Biochemist: The starting design is an 84-residue minibinder against a STAS/SEC14 domain-containing protein from Rhodocyclus.

The target: MILTDRQPHRVEVTVLGEFELADFKQFETLFDEVLAGDAPVDLYFDLRGMAGFTVDVAWEEVVFSRQHGKDFRRIAVIAEHRWEAWAVWLTKLSAQAELRVFADEEGARGWLAGAL

The starting design: SSSDKQVEKLVKAIEKVDDDPEEIEIALEVVERFADFMDPGPKEKIKDALERLLERLEKRDDKSDEIKEVIARIAKLIKELGGN

Modelled complex:
């Protein structure tokens, strides 16, 4: 399941347990609403509570990334070492997006709040 | 259990992919997302499925530039899966 929060120009997601297709579609709905306001959009993913993800989520994420290749500015990921490789694959969401991995919320929020 | 089911789903997705370069590229990106989390047994099953796909594409009489590109990309991924 996921917890979501909407901010101006930012989507915040916390993953708890398995990241399933229904969770990803909930994220997509929120992303589309924020994107309609103004592009580009920042992403904040807290993956510390994630147990794993399904093949249909990975498939949907690849389709989503191909659709939104210019819509991201910064992607902050809070993750333990085991999920760092998956976070690197998120950089394929956009050639222009910056992605960084953080140990905690303070680092991630500080970076997203900063200018270029 | 749950991870065995995910490997079976991924094998089936690779086996049923048409000779459509875009669908093949999506399947390869999905494999890349799971590769670092697979045990050797599951990884070998995925590699075998990719080898069968590669063989099917290489036997085509008519190969577009896109098909040639995905052939090269499949071969590279097979090598990476077998390299550790």

How does it sit?

Structural biologist: Every structure here is predicted, and every binding outcome is inferred from those models rather than measured. Two binder helices lie across a largely helical, tryptophan-rich surface. On the first, Gln6 hydrogen-bonds to the backbone of target Val55, Leu10 rests against that valine, and Ala13 meets target Trp59.

On the second, Ile26, Val30 and Phe34 cover a hydrophobic strip formed by target Phe53, Val55, Ala58, Trp59 and Val62. Binder Phe37 reaches target Trp83 and Trp86. Salt bridges join binder Glu25 and Glu29 to target Arg66, and binder Arg33 to target Glu61. This design is our baseline until a step improves on it.

Biochemist: What happens with I26A+E29R?

Structural biologist: Ile26 lies against target Trp59, Val62 and Arg66, while Glu29 touches Val62 and pairs with Arg66. Predicted binding is much weaker. No reliable pose emerges, but the likely costs are lost hydrophobic bulk and a positive charge facing Arg66.

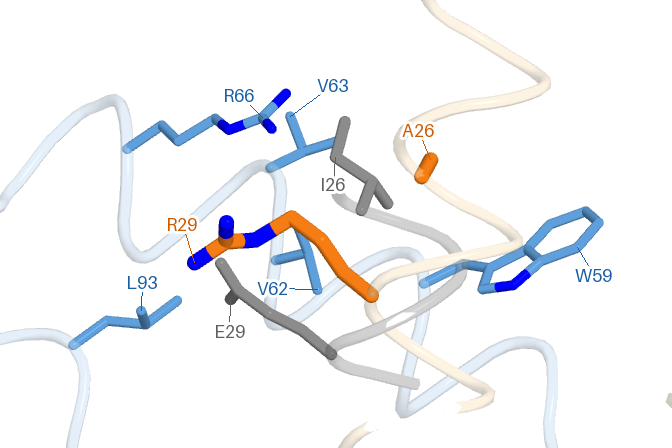
I26A+E29R near target Trp59, Val62 and Arg66, with old side chains gray, new ones orange and target residues blue. Each close-up shows one of several predicted models, with close polar atoms joined by dashes; the text follows the consensus of the predictions, so the two can differ.

Biochemist: Back on the baseline, what about E22D+E29Y+F37A?

Structural biologist: Glu22 grazes target Arg66, Glu29 pairs with it, and Phe37 meets Trp83 and Trp86. The variant is inferior by the score. Asp22 takes up a salt bridge to Arg66, and Tyr29 reaches target Val62, Trp89 and Leu93, but Ala37 has no lasting contact. Uncovering the tryptophans may outweigh those gains.

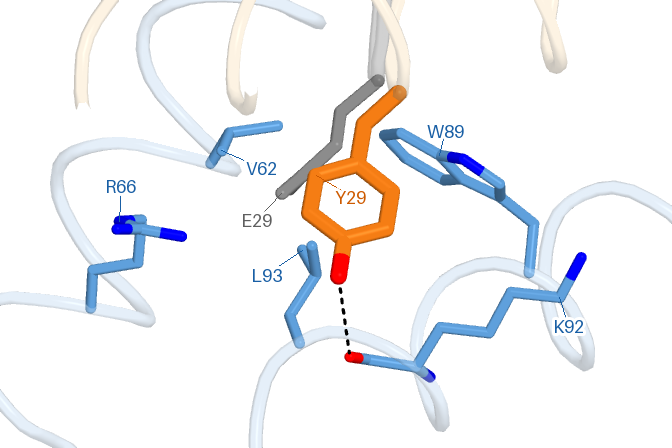
E29Y among target Val62, Arg66, Trp89 and Leu93.

Biochemist: And L10F+V30H+R33V?

Structural biologist: Leu10 touches target Val55, Val30 sits against Ala58 and Trp59, and Arg33 pairs with Glu61 while lying along Val62, Trp86 and Trp89. This step is expected to reduce affinity sharply, and the binder's placement becomes uncertain. A polar histidine may suit the hydrophobic strip poorly, and valine cannot replace the salt bridge.

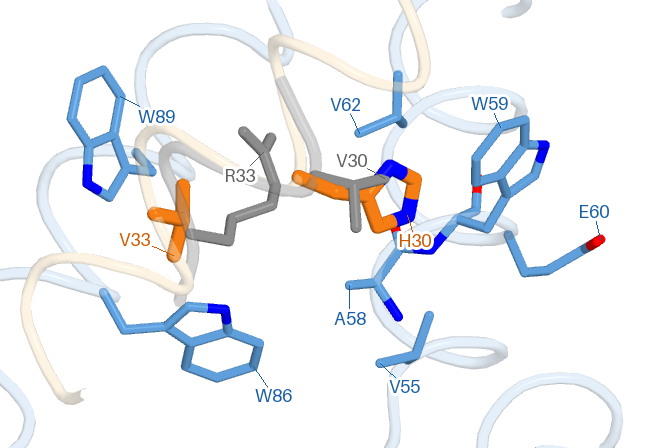
V30H+R33V laid onto the baseline pose, near target Ala58, Trp59, Trp86 and Trp89.

Biochemist: How does E23K+I26L+F34L fare?

Structural biologist: Glu23 brushes target Trp59, Ile26 covers Trp59, Val62 and Arg66, and Phe34 covers Phe53, Val55 and Ala58. The result is far inferior by the score, with no trustworthy arrangement to inspect. The leucines preserve hydrophobicity, so shape may matter, though the charge reversal could also contribute.

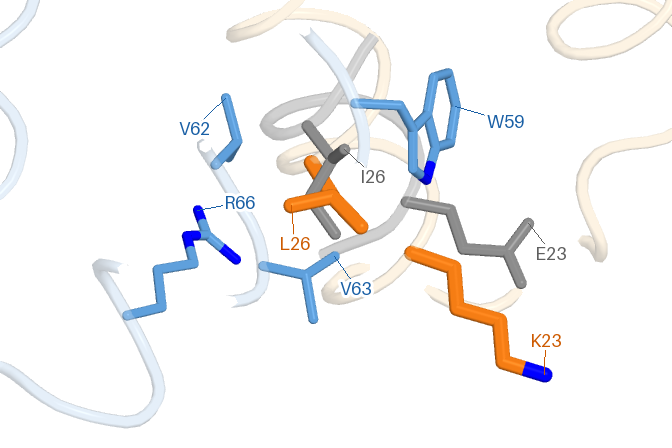
E23K+I26L beside target Trp59, Val62, Val63 and Arg66.

Biochemist: What about E25L+E29L+F34Y?

Structural biologist: Both glutamates pair with target Arg66, and Phe34 occupies the patch around Val55. Predicted binding is essentially unchanged, so the baseline stays. Leu25 only skims Arg66, Leu29 keeps target Val62, and Tyr34 keeps Phe53 and Val55. Binder Glu22 now pairs with Arg66 and Val30 gains Val62, which may offset the lost bridges.

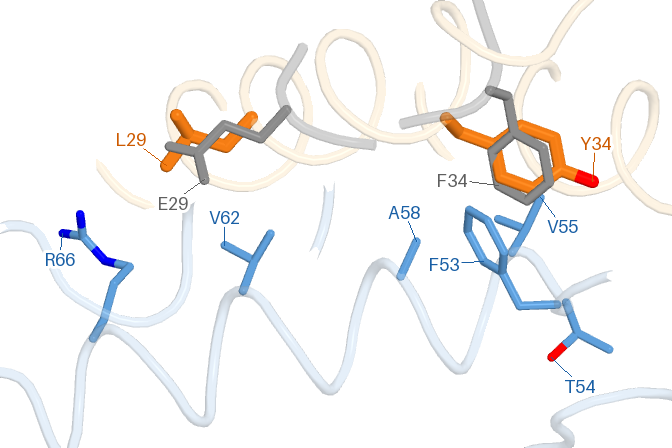
E29L+F34Y with target Phe53, Val55, Val62 and Arg66.

Biochemist: And E25R+E29K+E32R?

Structural biologist: These replace the same partners of target Arg66, plus Glu32, which leans on target Trp89. The step is predicted to diminish binding. Arg32 retains Trp89, but Arg25 has no stable partner, and Lys29, touching target Val62 and Leu93, sits close to Arg66. Repulsion is a plausible cost, even though binder Glu22 again supplies a bridge.

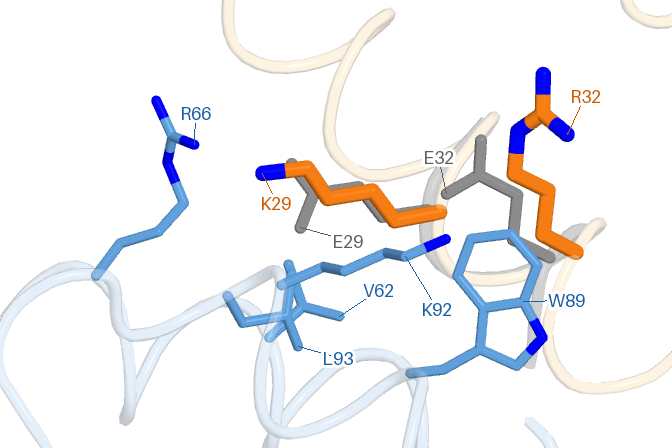
E29K+E32R near target Val62, Arg66, Trp89 and Leu93.

Biochemist: What does A13M+F34M do?

Structural biologist: Ala13 touches target Trp59, and Phe34 touches Phe53, Val55 and Ala58. Predicted binding is stronger, and this becomes the baseline. The methionines keep those partners, while binder Lys9 gains contact with Val55. Met13 may cover the tryptophan more fully, and flexible Met34 may fit more easily than a ring, but their contributions cannot be separated.

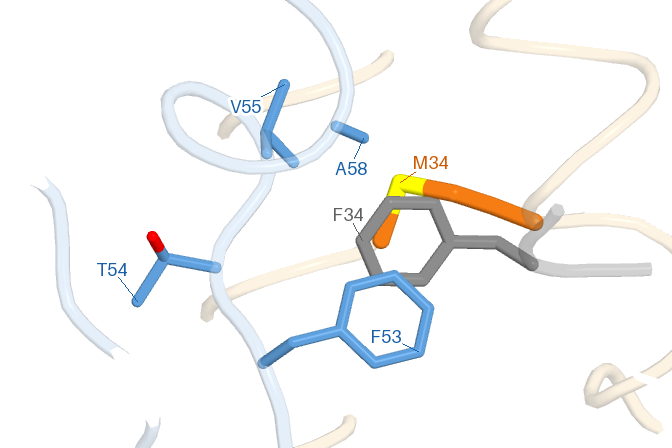
F34M against target Phe53, Thr54, Val55 and Ala58.

Biochemist: From there, what about K9L+F37H?

Structural biologist: Lys9 rests on target Val55, and Phe37 now nestles among Phe53, Trp83, Ala85 and Trp86. The pair is predicted to diminish binding greatly. The model offers no dependable pose, though I suspect histidine is too polar for that aromatic cluster.

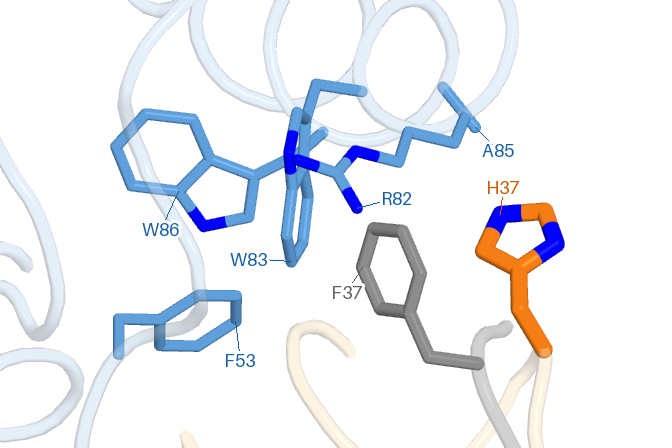
F37H laid onto the baseline pose, among target Phe53, Trp83, Ala85 and Trp86.

Biochemist: How about Q6M+I26M+R33D?

Structural biologist: Gln6 hydrogen-bonds to target Val55, Ile26 spans Trp59, Val62, Val63 and Arg66, and Arg33 pairs with Glu61 while touching Trp89 and Leu93. Predicted binding is far weaker, and the new contacts cannot be assigned. Aspartate would put a negative charge near Glu61, and methionine's side chain cannot reproduce the glutamine's hydrogen bond, so several costs may combine.

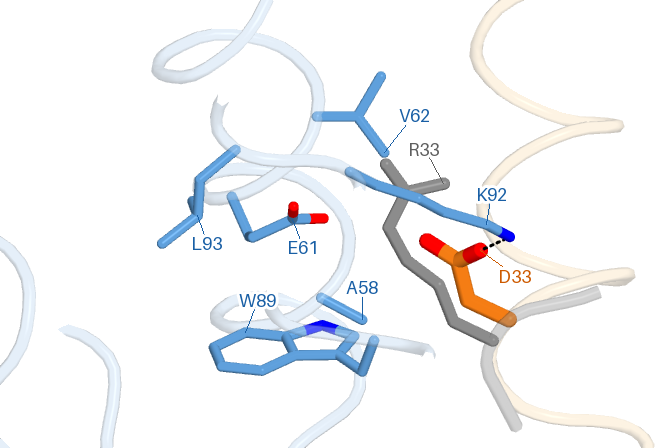
R33D near target Glu61, Val62, Trp89 and Leu93.

Biochemist: And Q6N+L10I?

Structural biologist: Both original residues touch target Val55, and Gln6 adds Thr54 and the backbone hydrogen bond. The step is expected to reduce affinity. Asn6 and Ile10 still meet Val55, but the hydrogen bond and the Thr54 contact disappear. Asparagine, one carbon shorter, probably lacks the reach.

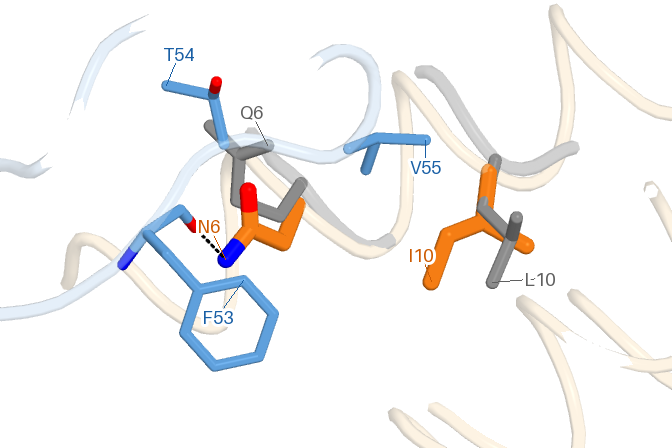
Q6N+L10I beside target Phe53, Thr54 and Val55.

Biochemist: What comes of I26L+V30I+F37W?

Structural biologist: Ile26 and Val30 share target Trp59, and Phe37 sits in the cluster around Trp83 and Trp86. This variant is far inferior by the score and has no convincing docked position. Extra bulk at binder positions 30 and 37 might crowd the interface, and the leucine may fit differently.

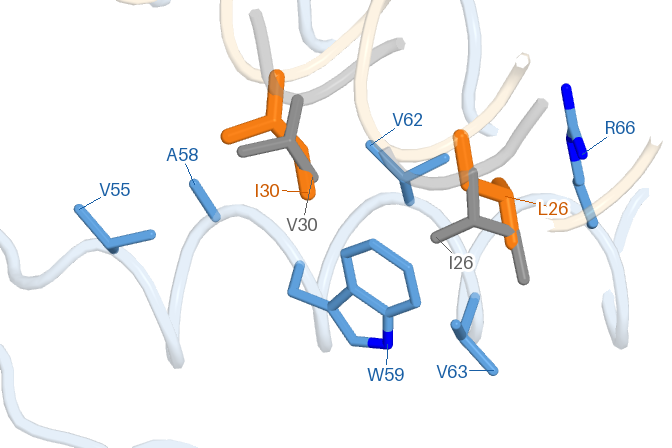
I26L+V30I with target Ala58, Trp59, Val62 and Val63.

Biochemist: What about K9R+I26L?

Structural biologist: Lys9 contacts target Val55, and Ile26 contacts Trp59, Val62, Val63 and Arg66. Predicted binding is weaker. Arg9 keeps Val55, but Leu26 loses Val62 and Val63, and binder Ala27 comes off Trp59. That suggests isoleucine's branching fits this spot better, although the substitution is not isolated.

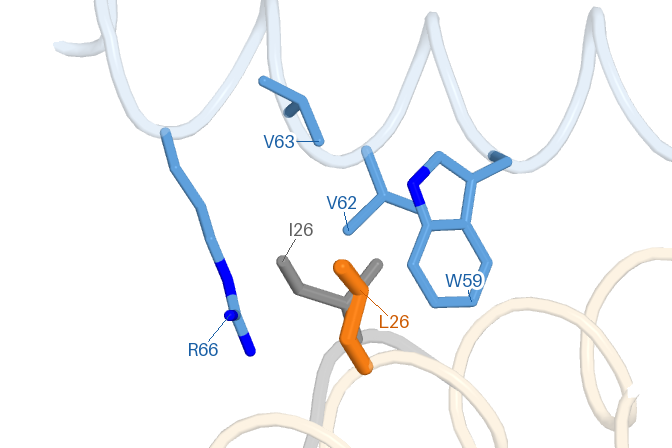
I26L beside target Trp59, Val62, Val63 and Arg66.

Biochemist: And M13Q+E29V?

Structural biologist: Met13 lies on target Trp59, while Glu29 touches Val62 and pairs with Arg66. The step is predicted to diminish binding. Gln13 and Val29 keep Trp59 and Val62, respectively, but the salt bridge goes without replacement. That loss, or a polar amide against the tryptophan, could be responsible.

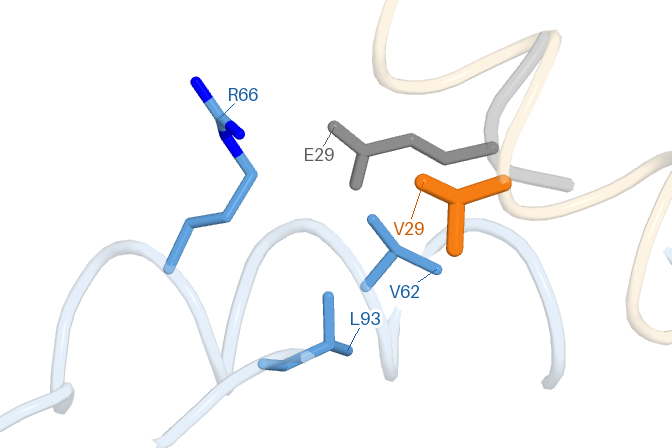
E29V near target Val62, Arg66 and Leu93.

Biochemist: How does R33Y+M34R compare?

Structural biologist: Arg33 bridges to target Glu61, and Met34 covers Phe53, Val55 and Ala58. The pair is expected to reduce affinity substantially. Tyr33 meets target Phe53, Ala58 and Trp89 and hydrogen-bonds to Trp86, but the bridge is gone. Arg34 holds only Phe53, including a hydrogen bond to its backbone. Binder Ile26 also loses target Val63, and Phe37 loses Trp86. The new bonds probably cannot repay the missing bridge and a charge in a hydrophobic patch.

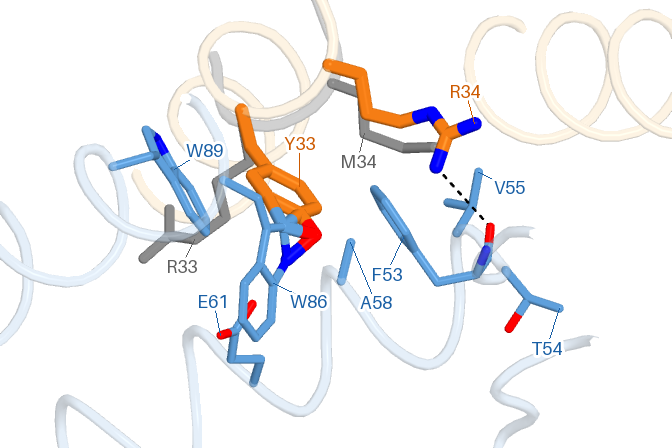
R33Y+M34R among target Phe53, Val55, Glu61, Trp86 and Trp89.

Biochemist: What about S2F+Q6E+D36V?

Structural biologist: Ser2, in a loop, and Asp36, on the second helix, have no consistent partners, while Gln6 engages target Thr54 and Val55. The variant is superior by the score and becomes the baseline. Phe2 settles against target Phe53, Glu6 keeps Thr54 and the backbone hydrogen bond, and Val36 brushes target Ala85 and Trp89. Wider hydrophobic coverage may help, with glutamate preserving glutamine's reach.

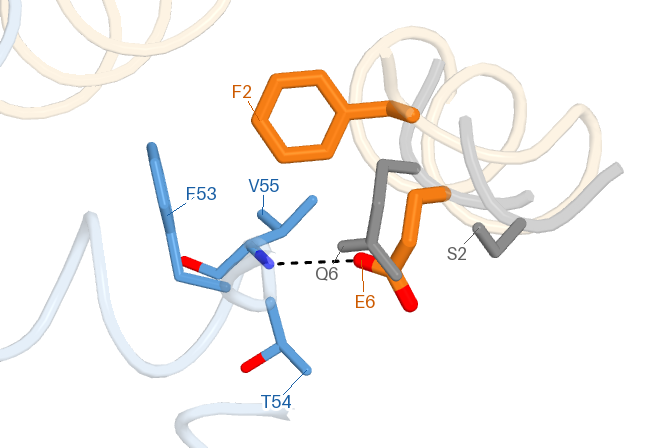
S2F+Q6E beside target Phe53, Thr54 and Val55.

Biochemist: And D20T+F37M?

Structural biologist: Asp20 is a loop residue without a regular target contact, and Phe37 meets target Phe53, Trp83, Ala85 and Trp86. This step is predicted to boost binding, so both substitutions carry forward. Thr20 also lacks a partner. Met37 lies against target Arg82, Trp83 and Trp86, and binder Arg33 gains a backbone hydrogen bond with Trp86. Methionine may adapt to the rings while supplying hydrophobic bulk that alanine and histidine lack, though an indirect effect of Thr20 remains possible.

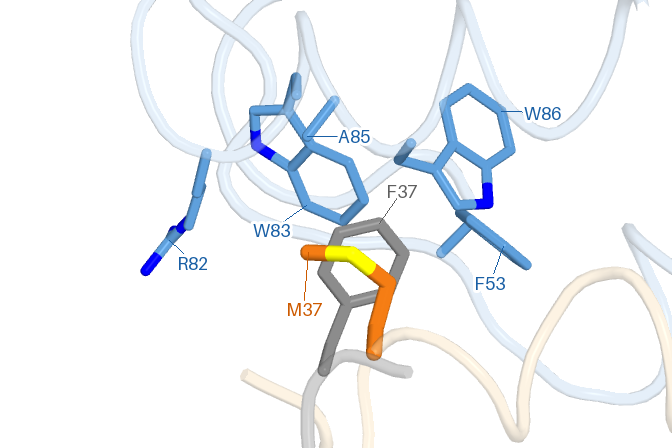
F37M among target Phe53, Arg82, Trp83 and Trp86.

Biochemist: What does K9R+E23L do?

Structural biologist: Lys9 rests on target Val55, and Glu23 just reaches Trp59. Predicted binding is weaker. Arg9 now only grazes Val55, and Leu23 adds little at Trp59, although binder Met37 gains target Phe53. Both variants carrying Arg9 fall behind, but the earlier one keeps its Val55 contact, so the contacts offer no clear explanation.

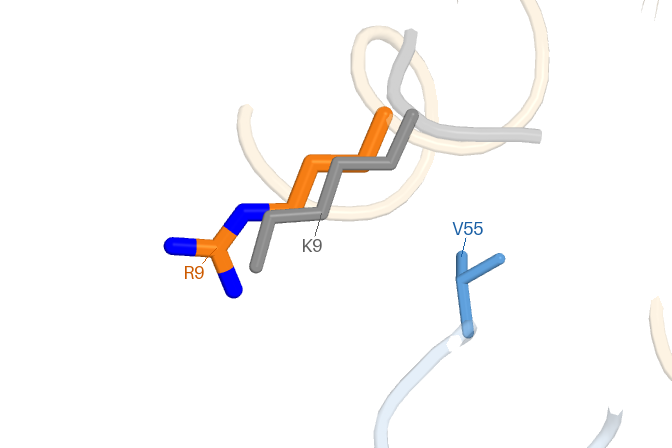
K9R beside target Val55.

Biochemist: How about S1D+E23I+E25D?

Structural biologist: Ser1 skims target Arg82, Glu23 skims Trp59, and Glu25 pairs with Arg66. The variant is inferior by the score. Asp1 lightly touches target Ala51 and Trp83, binder Ile23 and Ala27 settle on Trp59, and Arg33 rests on target Trp86. The shorter Asp25, however, loses the salt bridge. With no new bridge to compensate, that may outweigh the added packing.

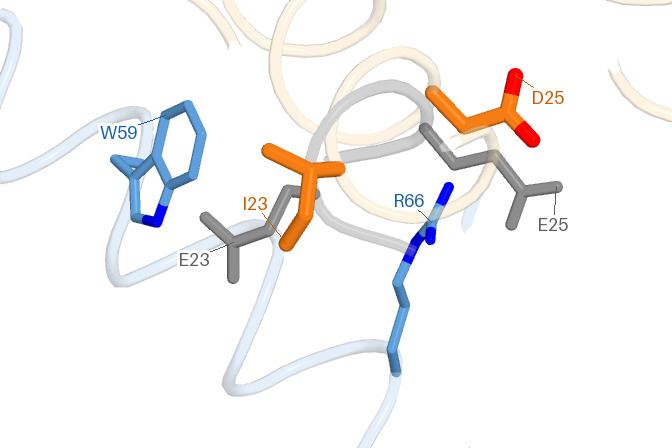
E23I+E25D near target Trp59 and Arg66.

Biochemist: Which design comes out best overall?

Structural biologist: The one carrying S2F+Q6E+A13M+D20T+F34M+D36V+F37M. Its predicted binding is much stronger than the starting design's, and its interface is modelled with confidence.

Its sequence: SFSDKEVEKLVKMIEKVDDTPEEIEIALEVVERMAVMMDPGPKEKIKDALERLLERLEKRDDKSDEIKEVIARIAKLIKELGGN

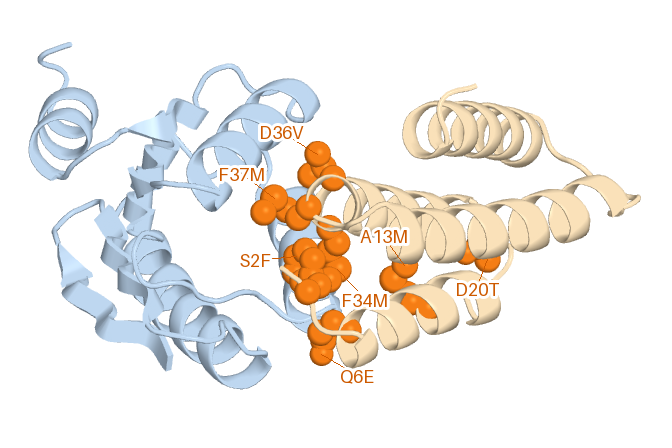
The whole final complex, with the target pale blue, the binder pale orange and side chains that differ from the start as orange spheres.

Biochemist: So what does this target want from a binder?

Structural biologist: The predictions favor broad, well-fitted hydrophobic coverage, bearing in mind that every substitution comes in company. That means methionine at binder position 13 against target Trp59, at 34 against Phe53, Val55 and Ala58, and at 37 against Trp83 and Trp86. Binder Ile26 and Val30 hold the middle with compact, branched side chains, and Lys9 and Leu10 flank target Val55. At the edges, binder Phe2 and Val36 cover target Phe53 and Trp89.

The favored polar contacts are glutamate or glutamine at binder position 6, long enough to reach the backbone of target Val55, arginine at 33 for target Glu61, and glutamates at 25 and 29 for target Arg66. Those two glutamates can be exchanged without a predicted loss in one combination, where binder Glu22 takes over.

The predictions argue against positive charges facing Arg66, replacing binder Ile26 or Arg33, shortening position 6, enlarging position 30, charging position 34, and putting a tiny or polar residue at 37. Even substitutions that look conservative need to match the shape of this surface.